A tyrosine on one of the target's helices sits at the heart of this site, ringed by side chains of the starting design, a 94-residue minibinder. The target is a polymerase beta nucleotidyltransferase domain-containing protein from the Patescibacteria group.

Target sequence: MANNKLYDQIKTIFKKEPEILTAYVIGSTVTKKTTAESDFDLVVVVRNKRIMDSNKVYELVKHLNFPKDLDLSTVDKTSSPIFLFQIITKGELIYEKSRRDKNNFEAFTIHNYYDTAYIRNTYNKFLKDKLAPYAN

Starting binder: DDDDDDDDDDYFARMREALRELLDKLKEAKKNGELKSKEDVARMFYEHMKEQGFFTFNGPPDYDSVIDLLDFLKYKFGKDPEEKKILEAIKKFM

Computed backbone of the complex, before any changes:
Amino acid sequence: MANNKLYDQIKTIFKKEPEILTAYVIGSTVTKKTTAESDFDLVVVVRNKRIMDSNKVYELVKHLNFPKDLDLSTVDKTSSPIFLFQIITKGELIYEKSRRDKNNFEAFTIHNYYDTAYIRNTYNKFLKDKLAPYAN
Amino acid sequence: DDDDDDDDDDYFARMREALRELLDKLKEAKKNGELKSKEDVARMFYEHMKEQGFFTFNGPPDYDSVIDLLDFLKYKFGKDPEEKKILEAIKKFM
Repeated sequence: MANNKLYDQIKTIFKKEPEILTAYVIGSTVTKKTTAESDFDLVVVVRNKRIMDSNKVYELVKHLNFPKDLDLSTVDKTSSPIFLFQIITKGELIYEKSRRDKNNFEAFTIHNYYDTAYIRNTYNKFLKDKLAPYAN
Repeated sequence: DDDDDDDDDDYFARMREALRELLDKLKEAKKNGELKSKEDVARMFYEHMKEQGFFTFNGPPDYDSVIDLLDFLKYKFGKDPEEKKILEAIKKFM
């Protein structure tokens, strides 16, 4: 609520950038650490992070007055399925270029997370089973 | 290219319908004593969503990710009171 002016400034800047699709704030809502020590964690979803990397995004927003130290991350479809899933389910959406771009990222993220979840869960179960005798 | 927006809306519209059907399956399974653990519910979620064409994998998701997804969908569909009730009902099985 107190961040409406900052979010409006971010929206105005990002709207001019074809490579920027959505953006989320994830710091205190994801980490659940103390609010006084938490960074302002901004995650920017781009079409291709080789083209629009974190340095370029930082240059776009470095003049803004963030309430805490800025922690900037840039992601695209090649980023961690777990991290992307956390972004959409636990993050606060603060910018979308279009409803289509938002829905496309969300749908990809859900599909990608669940298509890779079986492999992760099977591997973790295998490791857990291998280590259980030694834990006792 | 001009129809790409409709494809994404179709995804969530299809997911909404699939979740309505899932709720009916969960209610029937509970009546029949078939829901004995959180894993049973997660398995039904995976199997139903795969049957509906959303996923191609085998095996259940972790329990917490289904809860997180349901909370996200409740937010995403939250202006429709009926959809909100369906999602809350599914969440109660979890």

That tyrosine is target Y114, and around it lie binder Y46, F55, F57, P61, S65 and L69. All structures and binding outcomes here are computed predictions, not measurements. Every mutation is in the binder, and each mutant is built from and compared with the running best, initially the starting design.

## Mutant 1: F12L

Problem: Which label fits the predicted effect of F12L: beneficial, detrimental or neutral?

Solution: Detrimental, by a large margin. In binder helix 1, F12 lies against target N103, E106, A107 and I110. With leucine, the binder cannot be placed reliably. Leucine is still hydrophobic, so this patch may need the broad face of a ring.

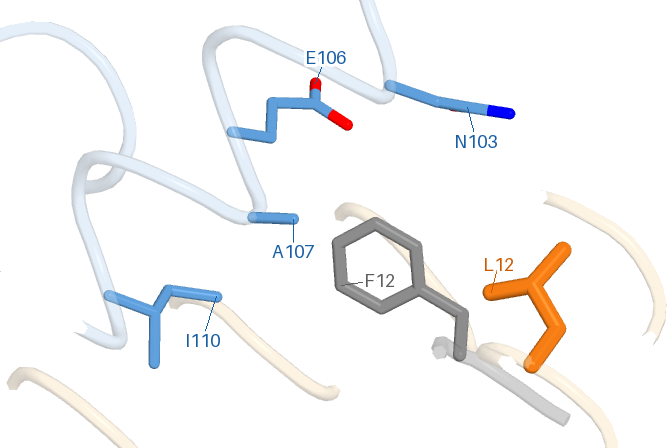
F12L overlaid on the earlier pose, with the old side chain gray, the new one orange, and target N103, E106, A107 and I110 blue. Throughout, dashed lines are the polar contacts of just the one model drawn; some don't hold up in repeat predictions, and the text doesn't count them.

## Mutant 2: F12S and S65L

Problem: What would you expect F12S with S65L to do to binding strength, if anything?

Solution: Probably weaken it greatly, and no dependable complex is predicted. The F12 ring goes, as does the hydroxyl of binder S65 in helix 3, which hydrogen-bonds to target Y114 beside F85 and Y113. Either loss could be responsible.

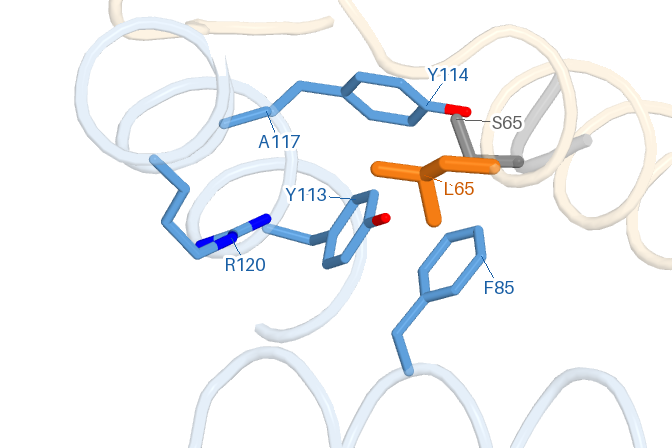
S65L overlaid on the earlier pose, near target F85, Y113 and Y114.

## Mutant 3: D4E and S65K

Problem: Does the D4E and S65K mutant show enhanced predicted affinity over the running best?

Solution: No, sharply diminished, and its placement is uncertain. Binder D4, in the N-terminal loop, only grazes target R100, and glutamate keeps its charge. The likelier cause, though not isolated, is a long, charged lysine where the small S65 meets target F85, Y113 and Y114.

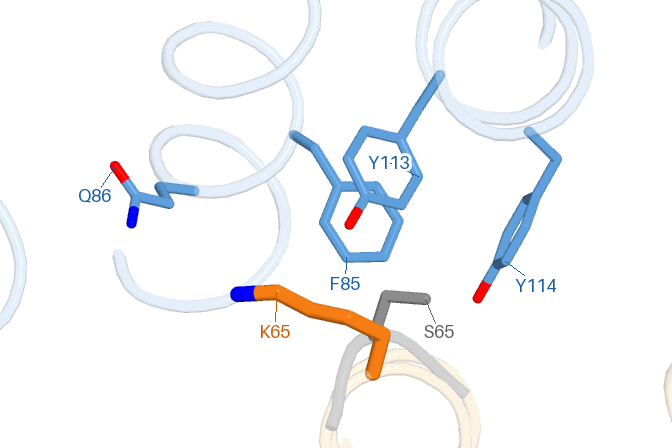
S65K beside target F85, Q86, Y113 and Y114.

## Mutant 4: Y11V and L69E

Problem: Are Y11V and L69E predicted to disrupt association with the target?

Solution: Yes, severely, and no trustworthy bound arrangement is computed. Binder Y11 in helix 1 covers target A107, while binder L69 in helix 3 rests on target I110 and Y114. Valine has less reach, and glutamate brings charge to a hydrophobic surface, so both may contribute.

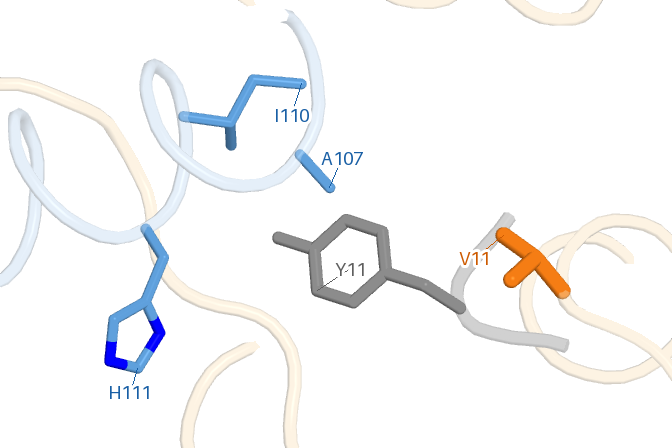
Y11V overlaid on the earlier pose, with target A107, I110 and H111.

## Mutant 5: F55V and S65N

Problem: What's the likely effect of F55V with S65N?

Solution: Likely a large loss in predicted binding. Both original residues engage target Y114, F55 by packing from a loop and S65 by hydrogen bonding. The mutant has no reliable pose, perhaps because the tyrosine's surroundings change in two places at once.

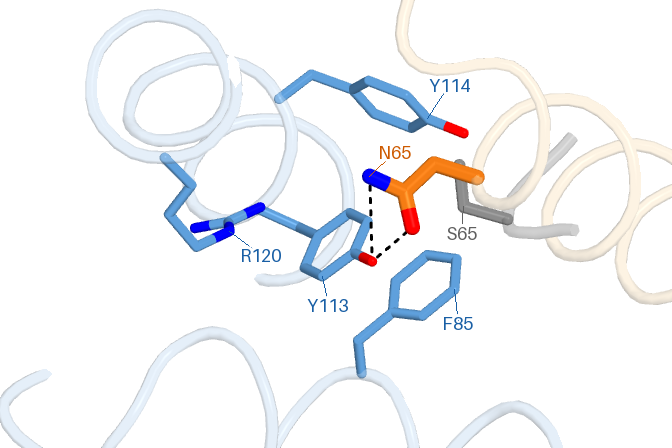
S65N among target F85, Y113, Y114 and R120.

## Mutant 6: F45W

Problem: Is F45W predicted to be beneficial, detrimental or neutral?

Solution: Neutral, so the starting design remains the running best. Binder F45 in helix 2 only brushes target Y114, and tryptophan finds no lasting contact. A hydrogen bond from the binder's P60 backbone to target N121 disappears without evident cost.

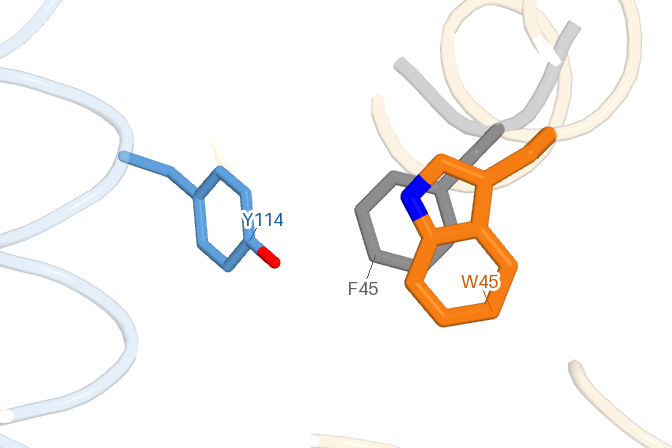
F45W near target Y114.

## Mutant 7: D4F and Y75R

Problem: How would you expect D4F with Y75R to change binding strength, if at all?

Solution: Probably strengthen it, according to the prediction, and both mutations are carried forward. In binder helix 3, Y75 has no stable partner, whereas arginine hydrogen-bonds to the backbone of target T89. Binder position 4 goes from grazing target R100 to no persistent contact. Hydrogen bonds from binder P60 to target N121 and binder D62 to target Y113 drop out. The arginine is the more visible explanation, but it is not tested alone.

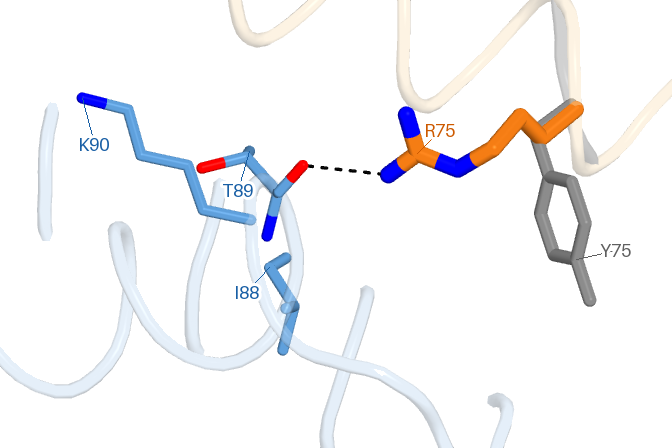
Y75R beside target I88, T89 and K90.

## Mutant 8: F12R

Problem: Does F12R enhance modelled affinity over the running best?

Solution: No, it is greatly diminished, and no credible pose emerges. Arginine might in principle pair with target E106, but it gives up the ring that covers target A107 and I110. As with leucine and serine, the result suggests a need for aromatic packing here.

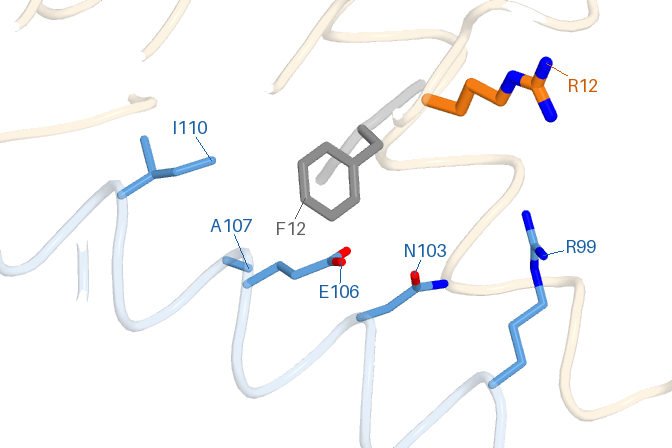
F12R overlaid on the earlier pose, with target N103, E106, A107 and I110.

## Mutant 9: Y11D and D68N

Problem: Do Y11D and D68N disrupt the binder's predicted association with the target?

Solution: Yes, heavily, leaving the bound position unresolved. Y11D replaces the ring over target A107 with a short acid. Binder D68 in helix 3 touches target T89 and forms a salt bridge with target K90, which neutral asparagine cannot reproduce. The two effects cannot be separated.

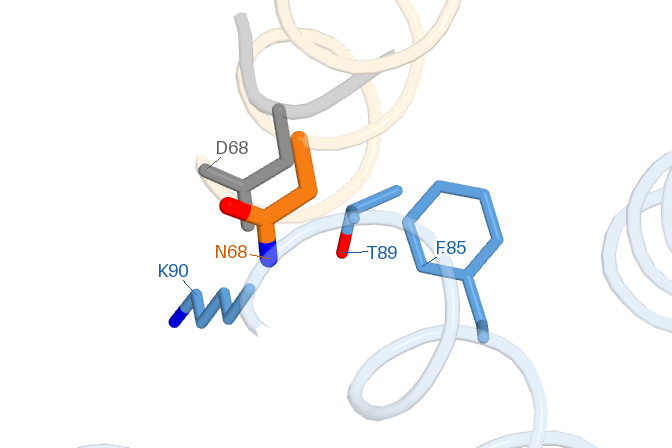
D68N overlaid on the earlier pose, near target F85, T89 and K90.

## Mutant 10: F54H and S65Y

Problem: What is likely to follow from F54H with S65Y?

Solution: A large loss in computed binding. Binder loop position 54 keeps its backbone hydrogen bond to target H111. Tyrosine at binder position 65 still meets target F85 and Y113, but loses serine's packing and hydrogen bonds with target Y114. Like leucine, lysine and asparagine, it may be too large for this spot, though each comes with a second mutation.

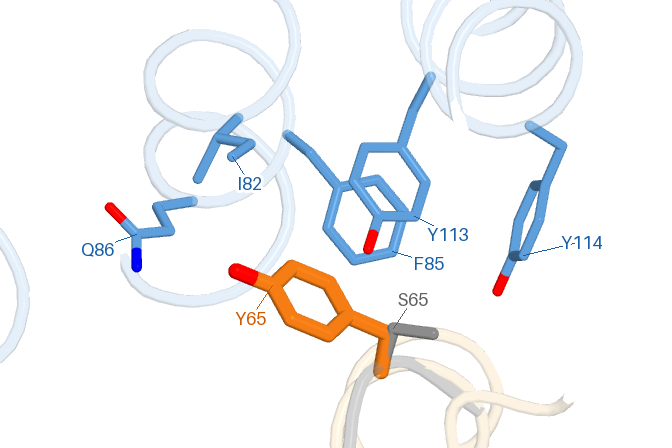
S65Y with target F85, Y113 and Y114.

## Mutant 11: D6I

Problem: Which would you choose for the predicted effect of D6I: beneficial, detrimental or neutral?

Solution: Beneficial, and D6I joins the running best. In the binder's N-terminal loop, D6 only skims target R99 and N103, while isoleucine settles against target A107, F108 and H111. Binder F4 also gains contact with target L21, V45 and D76. A single hydrophobic side chain apparently helps seat the loop around it.

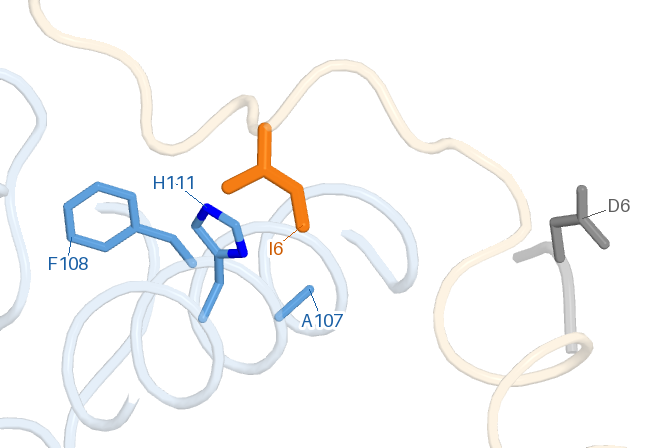
D6I with target A107, F108 and H111, the old binder overlaid on the new pose.

## Mutant 12: D5P and D8G

Problem: What, if anything, would you expect D5P and D8G to do to binding strength?

Solution: They are predicted to strengthen it, and both are kept. By this stage neither aspartate holds a stable target contact. Proline in the binder's loop now leans on target F108, and glycine in helix 1 hydrogen-bonds through its backbone to target N104. Binder Y11 also reaches target H111. Proline's rigidity and glycine's small size may help the segment fit, but neither earns the credit alone.

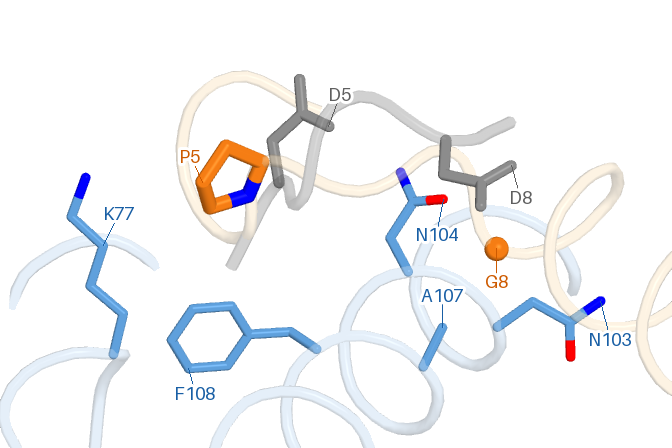
D5P and D8G near target N104, A107 and F108, the old binder overlaid on the new pose.

## Mutant 13: V41A and K76Y

Problem: Does the V41A and K76Y mutant have higher predicted affinity than the running best?

Solution: No, comparable, and it is set aside. Binder position 41 in helix 2 stays out of the interface. In helix 3, K76Y gives up a salt bridge to target E106, but removes a positive charge near target K102 and adds packing to its hydrogen bond with target N103. These changes may cancel.

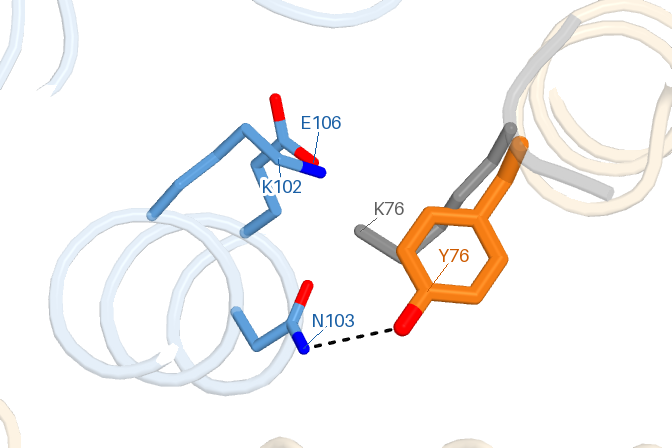
K76Y beside target K102, N103 and E106.

## Mutant 14: R43Q and Q52L

Problem: Do R43Q and Q52L disrupt the modelled association?

Solution: No, it is essentially unaffected, and the running best stands. Both positions lie in binder helix 2 and have no consistent contact with the target before or after mutation.

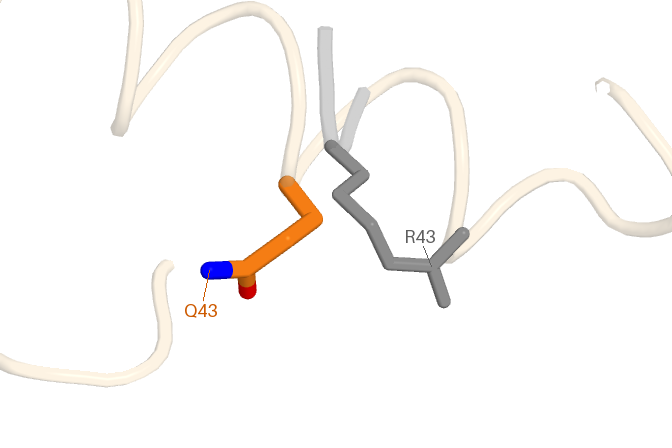
R43Q, with no target residue close enough to draw.

## Mutant 15: M44Y and D64E

Problem: What's the likely effect of M44Y with D64E?

Solution: Likely no real change in predicted binding, so neither is kept. Binder positions 44 in helix 2 and 64 in helix 3 hold no lasting target contact in either form, even though the latter is next to binder S65.

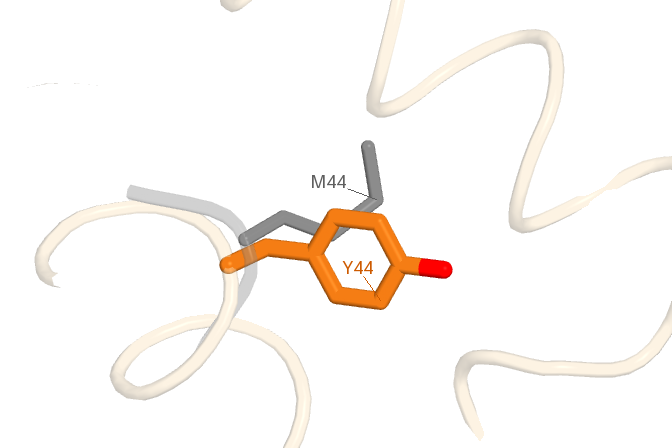
M44Y, with no target residue near enough to appear.

## Mutant 16: L69W and F72H

Problem: Is L69W with F72H expected to be beneficial, detrimental or neutral?

Solution: Strongly detrimental in the prediction. In binder helix 3, L69 and F72 together cover target I88, T89, E106, I110 and Y114. Tryptophan retains only Y114 and histidine only T89, so both let go of I110. Binder Y46 and S65 also lose contacts with target Y114. Extra bulk at one position and a smaller, more polar ring at the other plausibly spoil a close hydrophobic fit.

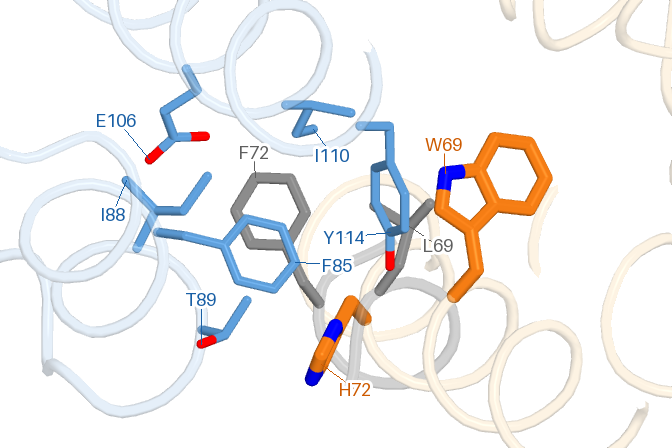
L69W and F72H facing target I88, T89, E106, I110 and Y114.

## Mutant 17: F55L and T56P

Problem: What change in binding strength, if any, would you expect from F55L with T56P?

Solution: Probably none, by the prediction, and the running best stays. In this binder loop, leucine only brushes target H111 and Y114, whereas F55 rests on Y114. Proline trades threonine's hydrogen bonds to target D115 for packing against H111 and D115. Binder F57 picks up target Y114, while binder Y11 and F54 lose their contacts with target H111. Gains and losses seem to balance.

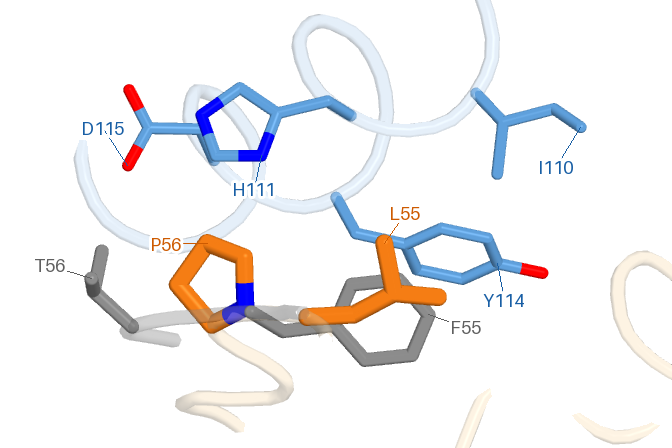
F55L and T56P near target H111, Y114 and D115.

## Mutant 18: F4Y and F55L

Problem: Does F4Y with F55L enhance computed affinity over the running best?

Solution: No, it is comparable, and neither is carried forward. Tyrosine keeps the F4 contacts with target L21, K77, N104, F105 and F108, but not V45 or D76. The backbone of binder D3 gains a hydrogen bond to target K77, and binder I6 slips off target F108. This time binder L55 packs against target Y114. Both conservative swaps appear tolerated.

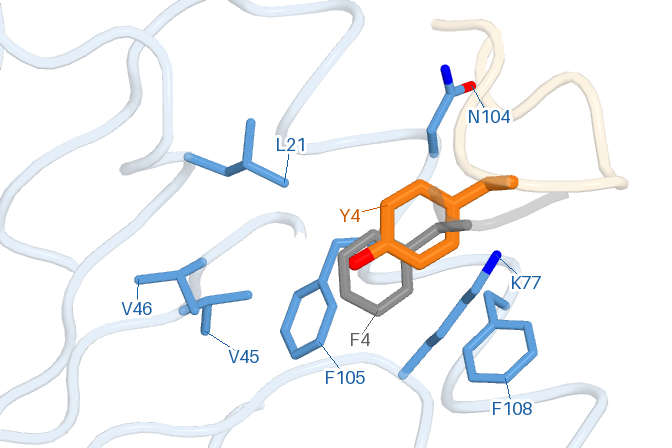
F4Y among target L21, V45, K77, F105 and F108.

## Mutant 19: S37T

Problem: Is S37T predicted to disrupt association with the target?

Solution: No, it is predicted to be unaffected, and the running best is unchanged. Neither serine nor threonine at this binder loop position engages the target in a sustained way.

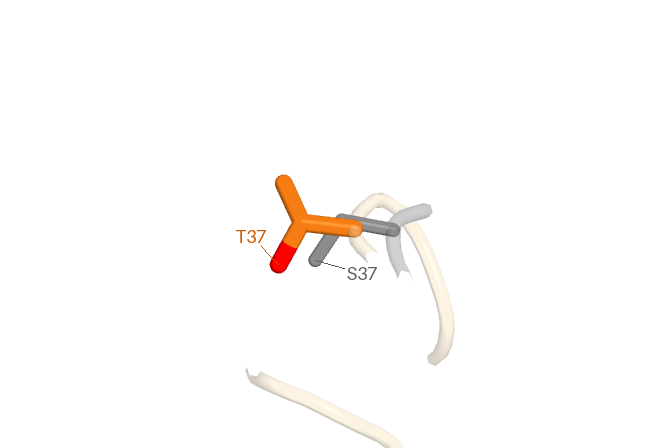
S37T, with no target residue within drawing range.

## The overall best

The best design is mutant 12, which carries D4F, D5P, D6I, D8G and Y75R. It is predicted to bind far better than the starting design, and its interface is modelled with confidence.

Final binder: DDDFPIDGDDYFARMREALRELLDKLKEAKKNGELKSKEDVARMFYEHMKEQGFFTFNGPPDYDSVIDLLDFLKRKFGKDPEEKKILEAIKKFM

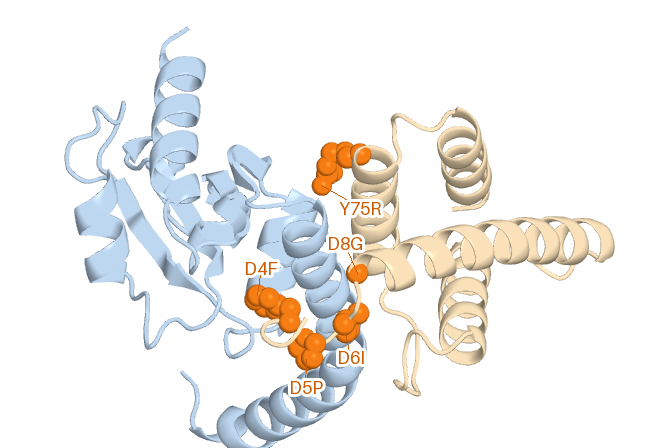
The final complex, with the target pale blue, the binder pale orange and side chains that differ from the start as orange spheres.

## What this target wants

The predictions favor close hydrophobic packing around target I110 and Y114. Phenylalanine at binder position 12 has the clearest support, from single mutations. Paired mutations point to leucine at 69, phenylalanine at 72 and a small serine at 65 that hydrogen-bonds to target Y114. More tentatively, they support tyrosine at 11 and an acid at 68 facing target K90.

They also favor a less acidic N-terminal segment that covers the surface around target F108: an aromatic ring at binder position 4, proline at 5, isoleucine at 6 and glycine at 8. Of these, only isoleucine is shown to help as a single mutation. Arginine at binder position 75 suits the target backbone at I88 and T89.

The changes they disfavor are removing the ring at binder position 12, enlarging 65, and bringing charge, polarity or extra bulk to the pair at 69 and 72. Binder positions 55, 56 and 76 allow some variation, while mutations that stay clear of the target offer little predicted gain.